# Antibody variants against a Ralstonia pickettii DUF6471 protein

The target was the DUF6471 domain-containing protein from Ralstonia pickettii.

Target sequence (residues cited without a prefix): MGVPESVRGAESKIQRGSFRFSFFIQILKALDSEYPAQWEPYLETDDSWETAAARILRHELDASDMDIHTFAMRLSEMEISIEAETLESIVSLGEFPFSLVLQLSSFAPVSQLCRFVDQKDIEETAGIR

Starting antibody Fv (heavy chain H:, light chain L:, each numbered sequentially): VH: EVQLQQSGAELVKPGSSVKISCKTSGDTSDKDKINWVKQSHGKSLEWIGNIRPAKDIIRYNQKFKGKATLTVDKSSSTAYIQLNSLTSEDSAVYYCARAGYDTELEFYYGFDYWGQGTTLTVSS VL: DIVMTQSPASLSASVGDTVTITCRASEFDKYSLTWYQQKQGGSPQLLVYAASNLADAVPSRFSGSGSGTQFSLKINRLQPEDFGTYYCQHYYDMKWAFGGGTKLEIK

The two are predicted to dock like this:
Amino acid sequence: MGVPESVRGAESKIQRGSFRFSFFIQILKALDSEYPAQWEPYLETDDSWETAAARILRHELDASDMDIHTFAMRLSEMEISIEAETLESIVSLGEFPFSLVLQLSSFAPVSQLCRFVDQKDIEETAGIR
Amino acid sequence: EVQLQQSGAELVKPGSSVKISCKTSGDTSDKDKINWVKQSHGKSLEWIGNIRPAKDIIRYNQKFKGKATLTVDKSSSTAYIQLNSLTSEDSAVYYCARAGYDTELEFYYGFDYWGQGTTLTVSS
Amino acid sequence: DIVMTQSPASLSASVGDTVTITCRASEFDKYSLTWYQQKQGGSPQLLVYAASNLADAVPSRFSGSGSGTQFSLKINRLQPEDFGTYYCQHYYDMKWAFGGGTKLEIK
């Protein structure tokens, strides 16, 4: 008979920062939670959550005066190696993890994100510490 | 509120270079971008590129890389476009324009102030 | 790069008419779409931003609409001062592009 895995070990494997941004914004909308005002136009459509996520990230890149090529360069400075063409594909699909938004915010703050999302809740949901 | 004043018309020979100025006055923001636009034959508009003076960020339309060089003198609030290796194809009206930024929704909504235009004539 | 198609290229109309100008591209959202008016001998002037917002001092007979890949500028009850050239503009990935223009001429 095997030894039972700890609850902490199972949770860590499942939640280790692979949480999609599209799911995050879906939860915010489902709970009627506050979110940055600049996201509202993208959340008031019939588009998929992935399409909304893609448009929101594009909006935040534009607000930070950052094209895809610059974003890729900044990620490489954080030792995250990704080609600009690949990054554009990931962003356009809207299927990127929430960690990508946090990485953007680390060098180009997403306006008012902290006012609408508690830092502790973000860390619990995304498994980021 | 904001005014953009461009330098006067230029008549130049093929193969030369020209530098056109655009002085901004009035209420400005560190988000402001100065854009350059070419209007050929009185109808077609082409975006050349822009500069964000507060951050020294320059972007070009790929078509104009090597033809145009954008600079800014922050102390005089003056942006410049230099056009090199001029040909008759470069004869046009050149505009500078400010891209305005909506601080509430955090986006660039378009060119809300334009210079008067500078006519460039390249003649042989 | 985003290719923009603006139609019609020219349009003749009378004072009092209602006209519609269209602009298409492969991917838009409403924040990225702008309209300009250029009168003979003048610089382009901002007319509509974010697809449907009128710029300052623009008469309410102008309206912008649309979403997705197609946007329209409508001008009701044309006035003599409305004749000129109209351009749509798109903003994507830090770059701007203009439509080919629509020349609105008096009939």
């Amino acid at each position: 008979m095997g030894v039972p895995e700890s609850v902490r070990g199972a949770e860590s494997k499942i939640q280790r920062g692979s949480f999609r941004f599209s799911f995050f914004i879906q939860i915010l909308k489902a709970l009627d939670s506050e979110y940055p005002a600049q996201w509202e136009p993208y959340l008031e459509t019939d588009d998929s959550w992935e399409t909304a996520a893609a448009r929101i990230l594009r909006h935040e890149l534009d607000a930070s005066d950052m094209d895809i090529h610059t974003f890729a360069m900044r990620l490489s400075e954080m030792e995250i190696s990704i080609e600009a063409e690949t990054l554009e594909s990931i962003v356009s699909l809207g299927e990127f993890p929430f960690s990508l938004v946090l990485q953007l915010s680390s060098f180009a703050p997403v306006s008012q994100l902290c006012r609408f999302v508690d830092q502790k809740d973000i860390e619990e949901t995304a498994g980021i510490r | 509120e904001v005014q953009l004043q461009q330098s006067g018309a230029e008549l130049v020979k093929p193969g030369s270079s020209v530098k056109i100025s655009c002085k901004t006055s009035g209420d400005t923001s560190d988000k402001d971008k100065i854009n350059w636009v070419k209007q050929s034959h009185g109808k077609s508009l082409e975006w050349i590129g822009n500069i964000r003076p507060a951050k020294d960020i320059i972007r070009y339309n790929q078509k104009f890389k090597g033809k145009a060089t954008l600079t800014v003198d922050k102390s005089s609030s003056t942006a410049y476009i230099q056009l090199n290796s001029l040909t008759s194809e470069d004869s046009a009206v050149y505009y500078c324009a400010r891209a305005g930024y909506d601080t509430e929704l955090e986006f660039y909504y378009g060119f809300d102030y334009w210079g008067q235009g500078t006519t460039l004539t390249v003649s042989s | 790069d985003i290719v923009m198609t603006q139609s019609p290229a020219s349009l003749s109309a009378s004072v009092g008419d209602t006209v519609t100008i269209t602009c298409r591209a492969s991917e838009f959202d409403k924040y990225s779409l702008t309209w300009y008016q250029q009168k003979q001998g003048g610089s382009p002037q901002l007319l509509v931003y974010a697809a449907s917002n009128l710029a300052d001092a623009v008469p309410s007979r102008f309206s912008g609409s649309g979403s997705g890949t197609q946007f329209s500028l409508k001008i009701n009850r044309l006035q003599p001062e409305d004749f000129g050239t109209y351009y749509c503009q798109h903003y994507y990935d830090m770059k701007w592009a203009f439509g080919g223009g629509t020349k609105l001429e008096i009939k």

None of these binders was made or assayed, so all structures and binding effects are predictions.

## The CDR3 loops at His59 and Asp62

Trial 1 changed H:phenylalanine 107 to histidine, at a position that only grazed the target's His59. Predicted affinity was essentially unchanged, and the starting design remained the baseline. The binder shifted, with H:His107 hydrogen bonding to Asp67 and resting against Asp67 and His69, but this arrangement apparently offered no net advantage.

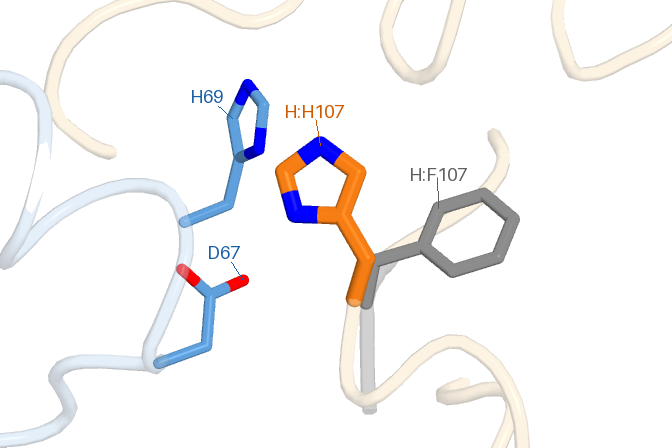
H:phenylalanine 107 (gray) to histidine (orange) with the target's Asp67 and His69 (blue), the old binder overlaid on the new pose. Each close-up shows one of several predicted models, with close polar atoms joined by dashes; the text goes by what most predictions agree on, which may be fewer bonds.

Trial 2 changed L:tyrosine 91 to lysine, replacing a ring that lay against Asp62. The modelled interaction became much stronger, and the variant became the baseline. L:Lys91 formed a salt bridge with Asp62, suggesting that a positive charge suited this carboxylate better than a neutral ring. Elsewhere, H:Tyr101 gained packing against Ala63 and a hydrogen bond to its backbone, and H:Leu105 reached Gln38.

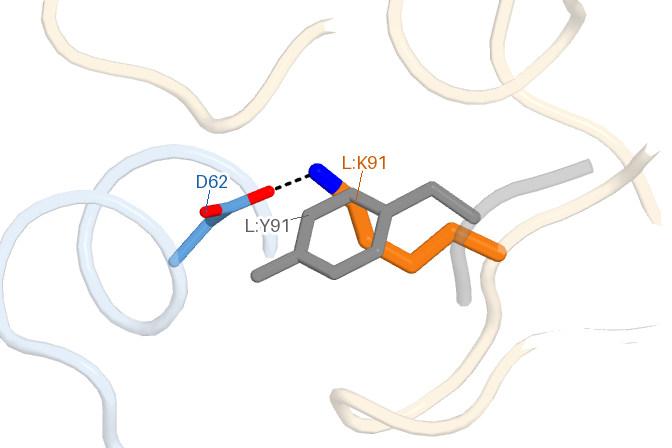
L:tyrosine 91 to lysine, beside Asp62.

Trial 3 combined H:phenylalanine 107 to methionine with L:tyrosine 92 to proline. In the baseline, H:Phe107 rested on His59, while L:Tyr92 lay against Arg58 and hydrogen bonded to Arg58, Glu88 and Ser92. The pair underperformed in silico and was dropped. The binder took a different pose, with H:Met107 against Asp67 and His69 and L:Pro92 just brushing Met73. Losing the tyrosine's hydrogen bonds was a plausible cause, although neither replacement was isolated.

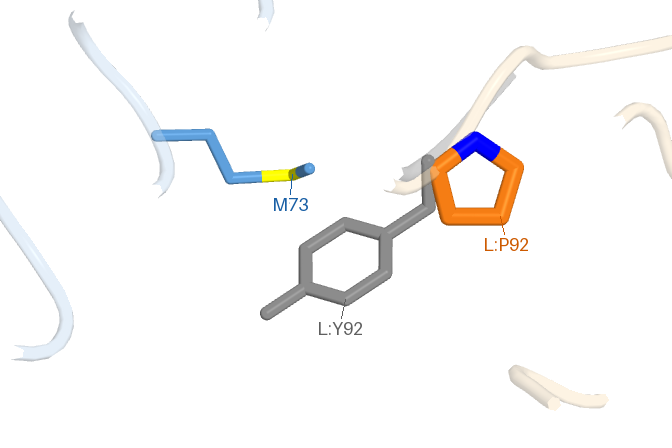
L:tyrosine 92 to proline near Met73, with the old binder overlaid on the new pose.

## CDR-L1 at Tyr42

Trial 4 changed L:aspartate 29 to tyrosine and L:tyrosine 31 to phenylalanine. L:Asp29 had touched and hydrogen bonded to Tyr42, and L:Tyr31 had covered Pro41, Tyr42 and His59. Predicted affinity was higher, and both replacements joined L:Lys91 in the baseline. L:Tyr29 packed against Tyr42 and Arg55, L:Phe31 kept its predecessor's partners, and L:Asp93 regained a salt bridge with Arg58 seen in the starting design. A ring at L:29 may have offered a broader surface to the flat tyrosine and arginine groups, but the credit could not be divided between the replacements.

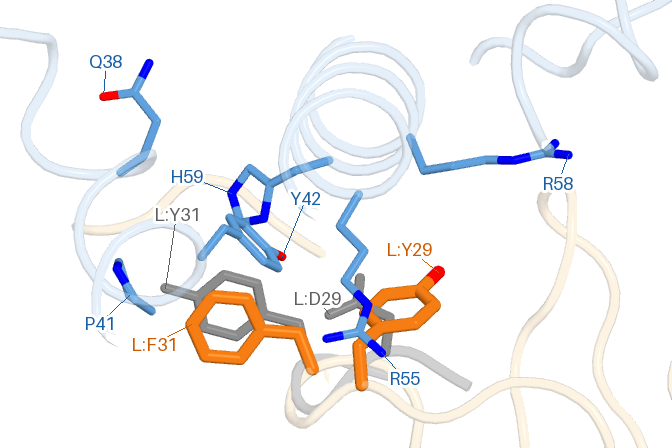
L:aspartate 29 to tyrosine and L:tyrosine 31 to phenylalanine, among Pro41, Tyr42, Arg55, Arg58 and His59.

## Contacts along Arg55 to Ile68

Trial 5 changed H:tyrosine 108 to arginine. The tyrosine had leaned on Asp65 and bonded to Asp62 through its own backbone. The replacement was predicted to impair binding severely and was rejected. H:Arg108 packed against Asp65 and formed a salt bridge with it, but the hydrogen bond to Asp62 disappeared, as did the bond from H:Tyr101 to Ala63 and the contact of H:Leu105 with Gln38. Because Asp65 already had cationic partners, another probably could not repay the disturbance to the loop.

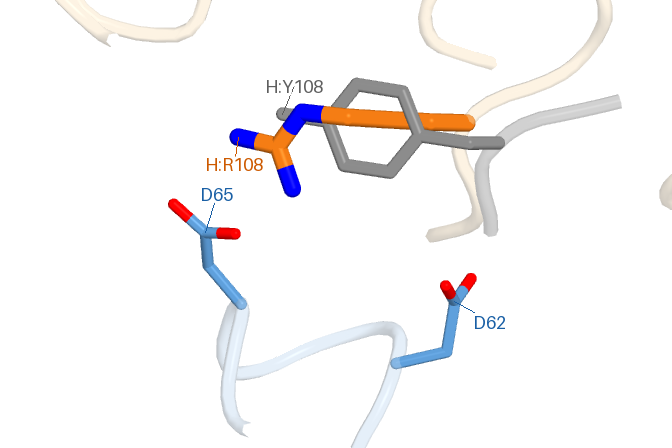
H:tyrosine 108 to arginine, with Asp62 and Asp65.

Trial 6 paired H:tyrosine 108 to asparagine with L:aspartate 93 to glutamine. H:Tyr108 had engaged Asp62 and Asp65, while L:Asp93 had formed a salt bridge with Arg58, touched Asp67 and Ile68, and hydrogen bonded to the Ile68 backbone. Predicted affinity was far lower, so the baseline stood. No reliable pose emerged from which to read new contacts. The loss of the ring, the charge or both could have been responsible.

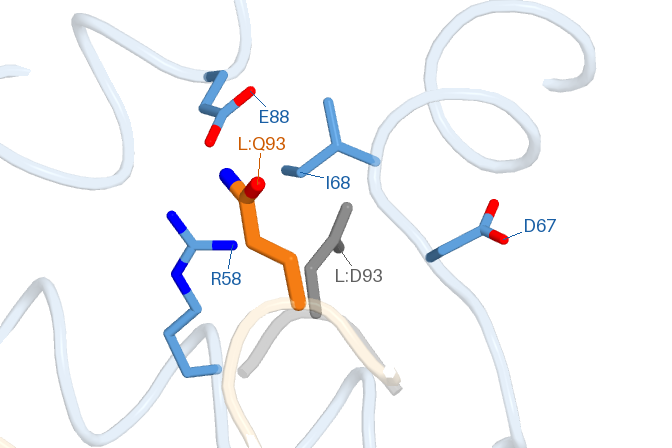
L:aspartate 93 to glutamine with Arg58, Asp67, Ile68 and Glu88, the variant overlaid on the earlier pose.

Trial 7 changed L:phenylalanine 28 to lysine, at a residue whose backbone hydrogen bonded to Arg55. The modelled interaction weakened, and the phenylalanine was retained. L:Lys28 found no lasting partner, and the neighbouring L:Tyr29 lost its contact with Arg55. A positive charge may have been unwelcome near that arginine, or the ring may have helped position the loop.

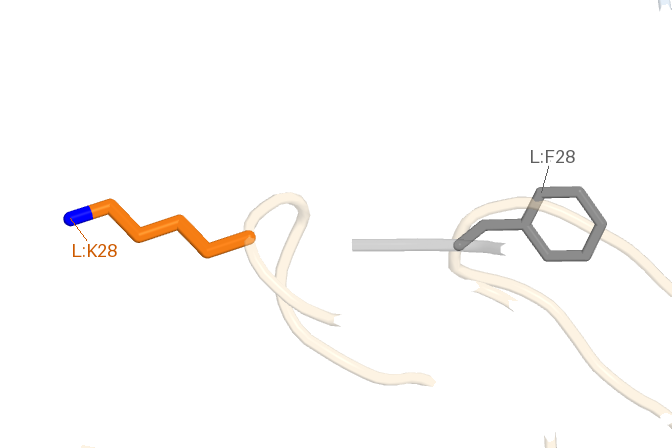
L:phenylalanine 28 to lysine, with the old binder overlaid on the new pose and no target residue near enough to draw.

Trial 8 changed H:leucine 105 to serine and L:phenylalanine 31 to glycine. The leucine had touched Gln38 and bonded through its backbone to His59, and the phenylalanine had covered Pro41, Tyr42 and His59. This variant underperformed by a wide margin in silico and was discarded. H:Ser105 scarcely reached His59, and L:Gly31 held no consistent contact. Hydrogen bonds from H:Tyr101 to Ala63 and H:Glu106 to Ser111 also vanished, along with the packing of H:Tyr108 against Asp65. Shrinking both hydrophobic side chains together likely loosened the surrounding interface.

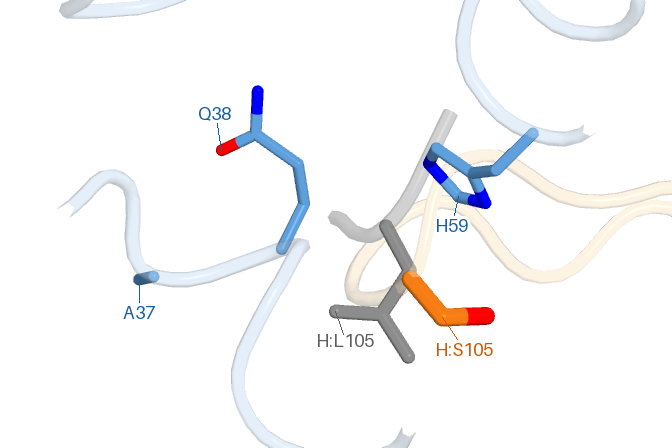
H:leucine 105 to serine, near Ala37, Gln38 and His59.

Trial 9 changed L:aspartate 93 to tryptophan, at the residue that engaged Arg58, Asp67 and Ile68. The modelled interaction was much weaker, and the aspartate stayed. The binder could not be placed with confidence, so contacts offered no explanation, but a bulky neutral ring presumably could not stand in for a compact carboxylate.

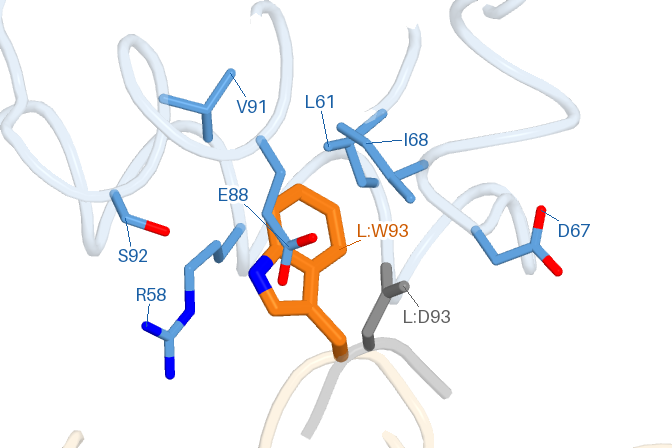
L:aspartate 93 to tryptophan, with target residues including Arg58, Leu61, Asp67, Ile68 and Glu88.

## The heavy chain at Asp65

Trial 10 combined H:arginine 59 to lysine with H:leucine 105 to serine. H:Arg59 had formed salt bridges with Asp65 and Asp67, lying against Asp65 and bonding to its backbone, while H:Leu105 had contacted Gln38 and His59. Predicted affinity fell steeply, and neither replacement was kept. The pose was too uncertain to interpret. Lysine preserved the charge but lacked arginine's broad hydrogen-bonding group, which may have mattered, although the serine was an equally possible cause.

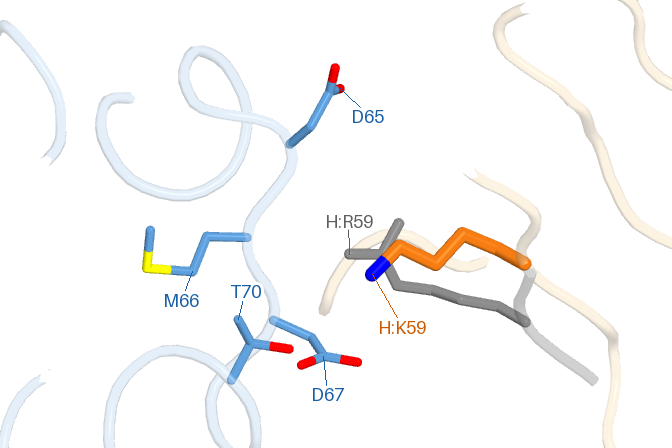
H:arginine 59 to lysine, with Asp65, Met66, Asp67 and Thr70.

Trial 11 changed H:lysine 33 to asparagine, replacing another salt-bridge partner of Asp65. It was predicted to impair binding greatly, leaving the baseline in place. H:Asn33 made only glancing contact with Asp65, and the binder sat differently on the target. The lysine's reach and charge therefore appeared to help fix the orientation.

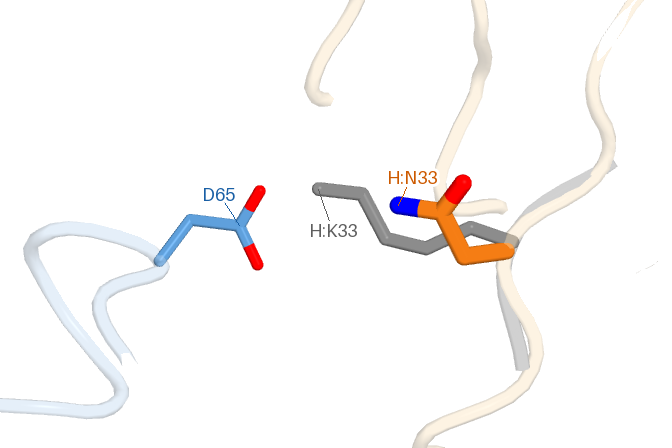
H:lysine 33 to asparagine near Asp65, with the old binder overlaid on the new pose.

## CDR-L3 at Arg58

Trial 12 changed L:aspartate 93 to phenylalanine, again at the link to Arg58 and the Ile68 backbone. The variant substantially underperformed in silico and was not adopted. As with glutamine and tryptophan here, no dependable pose was obtained. All three were neutral and larger than aspartate, so either charge or size could have been decisive.

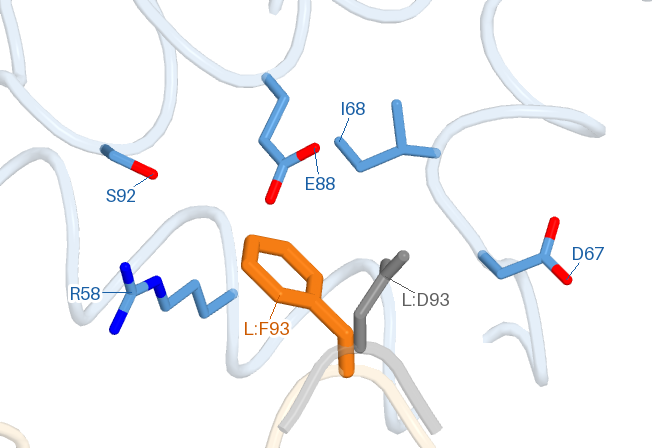
L:aspartate 93 to phenylalanine, among Arg58, Asp67, Ile68, Glu88 and Ser92.

Trial 13 changed L:tyrosine 92 to glutamine. The tyrosine had rested on Arg58 and hydrogen bonded to it, Glu88 and Ser92. Predicted affinity was much lower, and the tyrosine was kept. L:Gln92 only skimmed Arg58, and although L:Tyr29 now touched that arginine, L:Asp93 lost its salt bridge to it. Consistent with the proline variant in trial 3, the ring may have both steadied Arg58 and carried a hydroxyl to its polar partners.

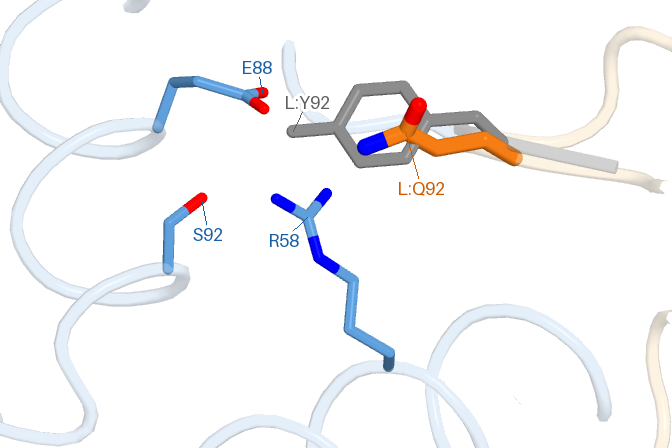
L:tyrosine 92 to glutamine, with Arg58, Glu88 and Ser92.

## Contacts at Asp65, Tyr42 and Gln38

Trial 14 changed H:arginine 52 to tyrosine and L:tyrosine 29 to threonine. H:Arg52 had lain against Asp65 in a salt bridge, and L:Tyr29 had contacted Tyr42 and Arg55. The modelled interaction became far weaker, and the pair was rejected. H:Tyr52 still touched Asp65, whereas L:Thr29 had no stable contact. H:Lys55 gained a salt bridge with Asp65 and L:Phe28 settled against Arg55, but H:Arg59 lost its salt bridge to Asp65, and L:Asp93 approached the like-charged Asp67. Hydrogen bonds from H:Tyr101 to Ala63 and H:Tyr108 to Asp62 also broke. The losses seemingly outweighed the gains, with each replacement's share unresolved.

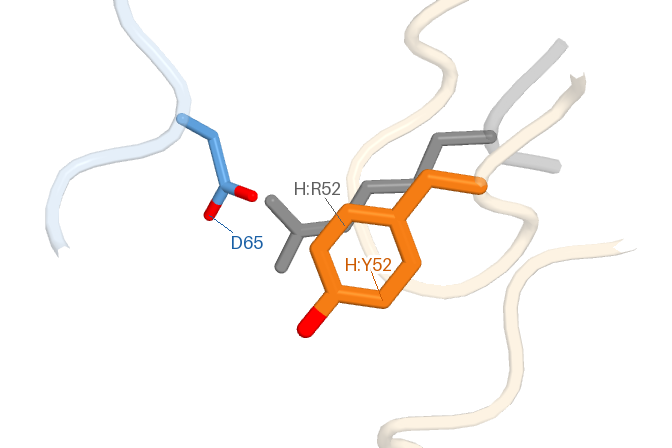
H:arginine 52 to tyrosine, beside Asp65.

Trial 15 changed H:leucine 105 to valine, at the residue contacting Gln38 and His59. This was predicted to impair binding, so the leucine remained. H:Val105 preserved the backbone hydrogen bond to His59 but no longer reached Gln38. Side-chain length probably mattered here, in keeping with both variants that carried serine.

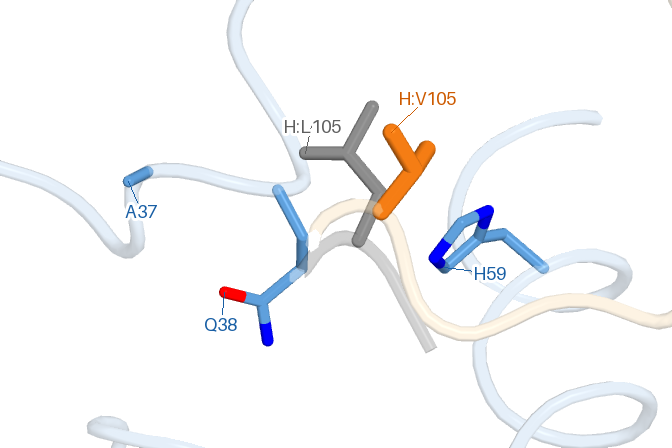
H:leucine 105 to valine, near Ala37, Gln38 and His59.

## The whole interface

The best design came from trial 4 and far outperformed the starting antibody in silico. It carried L:tyrosine 91 to lysine, L:aspartate 29 to tyrosine and L:tyrosine 31 to phenylalanine, and its interface was predicted with confidence.

Final sequence: VH: EVQLQQSGAELVKPGSSVKISCKTSGDTSDKDKINWVKQSHGKSLEWIGNIRPAKDIIRYNQKFKGKATLTVDKSSSTAYIQLNSLTSEDSAVYYCARAGYDTELEFYYGFDYWGQGTTLTVSS VL: DIVMTQSPASLSASVGDTVTITCRASEFYKFSLTWYQQKQGGSPQLLVYAASNLADAVPSRFSGSGSGTQFSLKINRLQPEDFGTYYCQHKYDMKWAFGGGTKLEIK

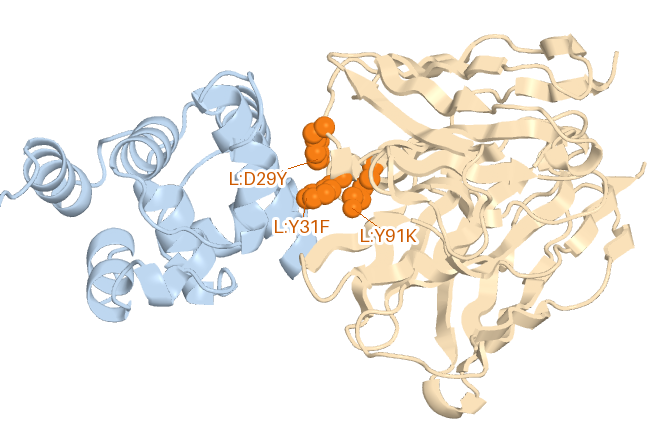
The final complex, with the target pale blue, the binder pale orange and side chains that differ from the start as orange spheres.

The predictions favored long, positively charged side chains facing the target's aspartates: L:Lys91 at Asp62, H:Lys33 and H:Arg52 at Asp65, and H:Arg59 across Asp65 and Asp67. Single replacements supported the lysines, whereas the arginines were varied only alongside other changes. Near Arg58, the models preferred the small, acidic L:Asp93 beside the hydrogen-bonding ring of L:Tyr92. They also favored aromatic residues at L:28, L:29 and L:31 around Pro41, Tyr42, Arg55 and His59, the last two positions judged only in combinations, and a leucine at H:105 long enough to meet Gln38.

The predictions disfavored large neutral residues at L:93, loss of the ring at L:92, shorter side chains at H:105 and asparagine at H:33. Nor did they reward positive charge everywhere: lysine at L:28 and arginine at H:108 both lowered predicted affinity, the latter despite a new salt bridge.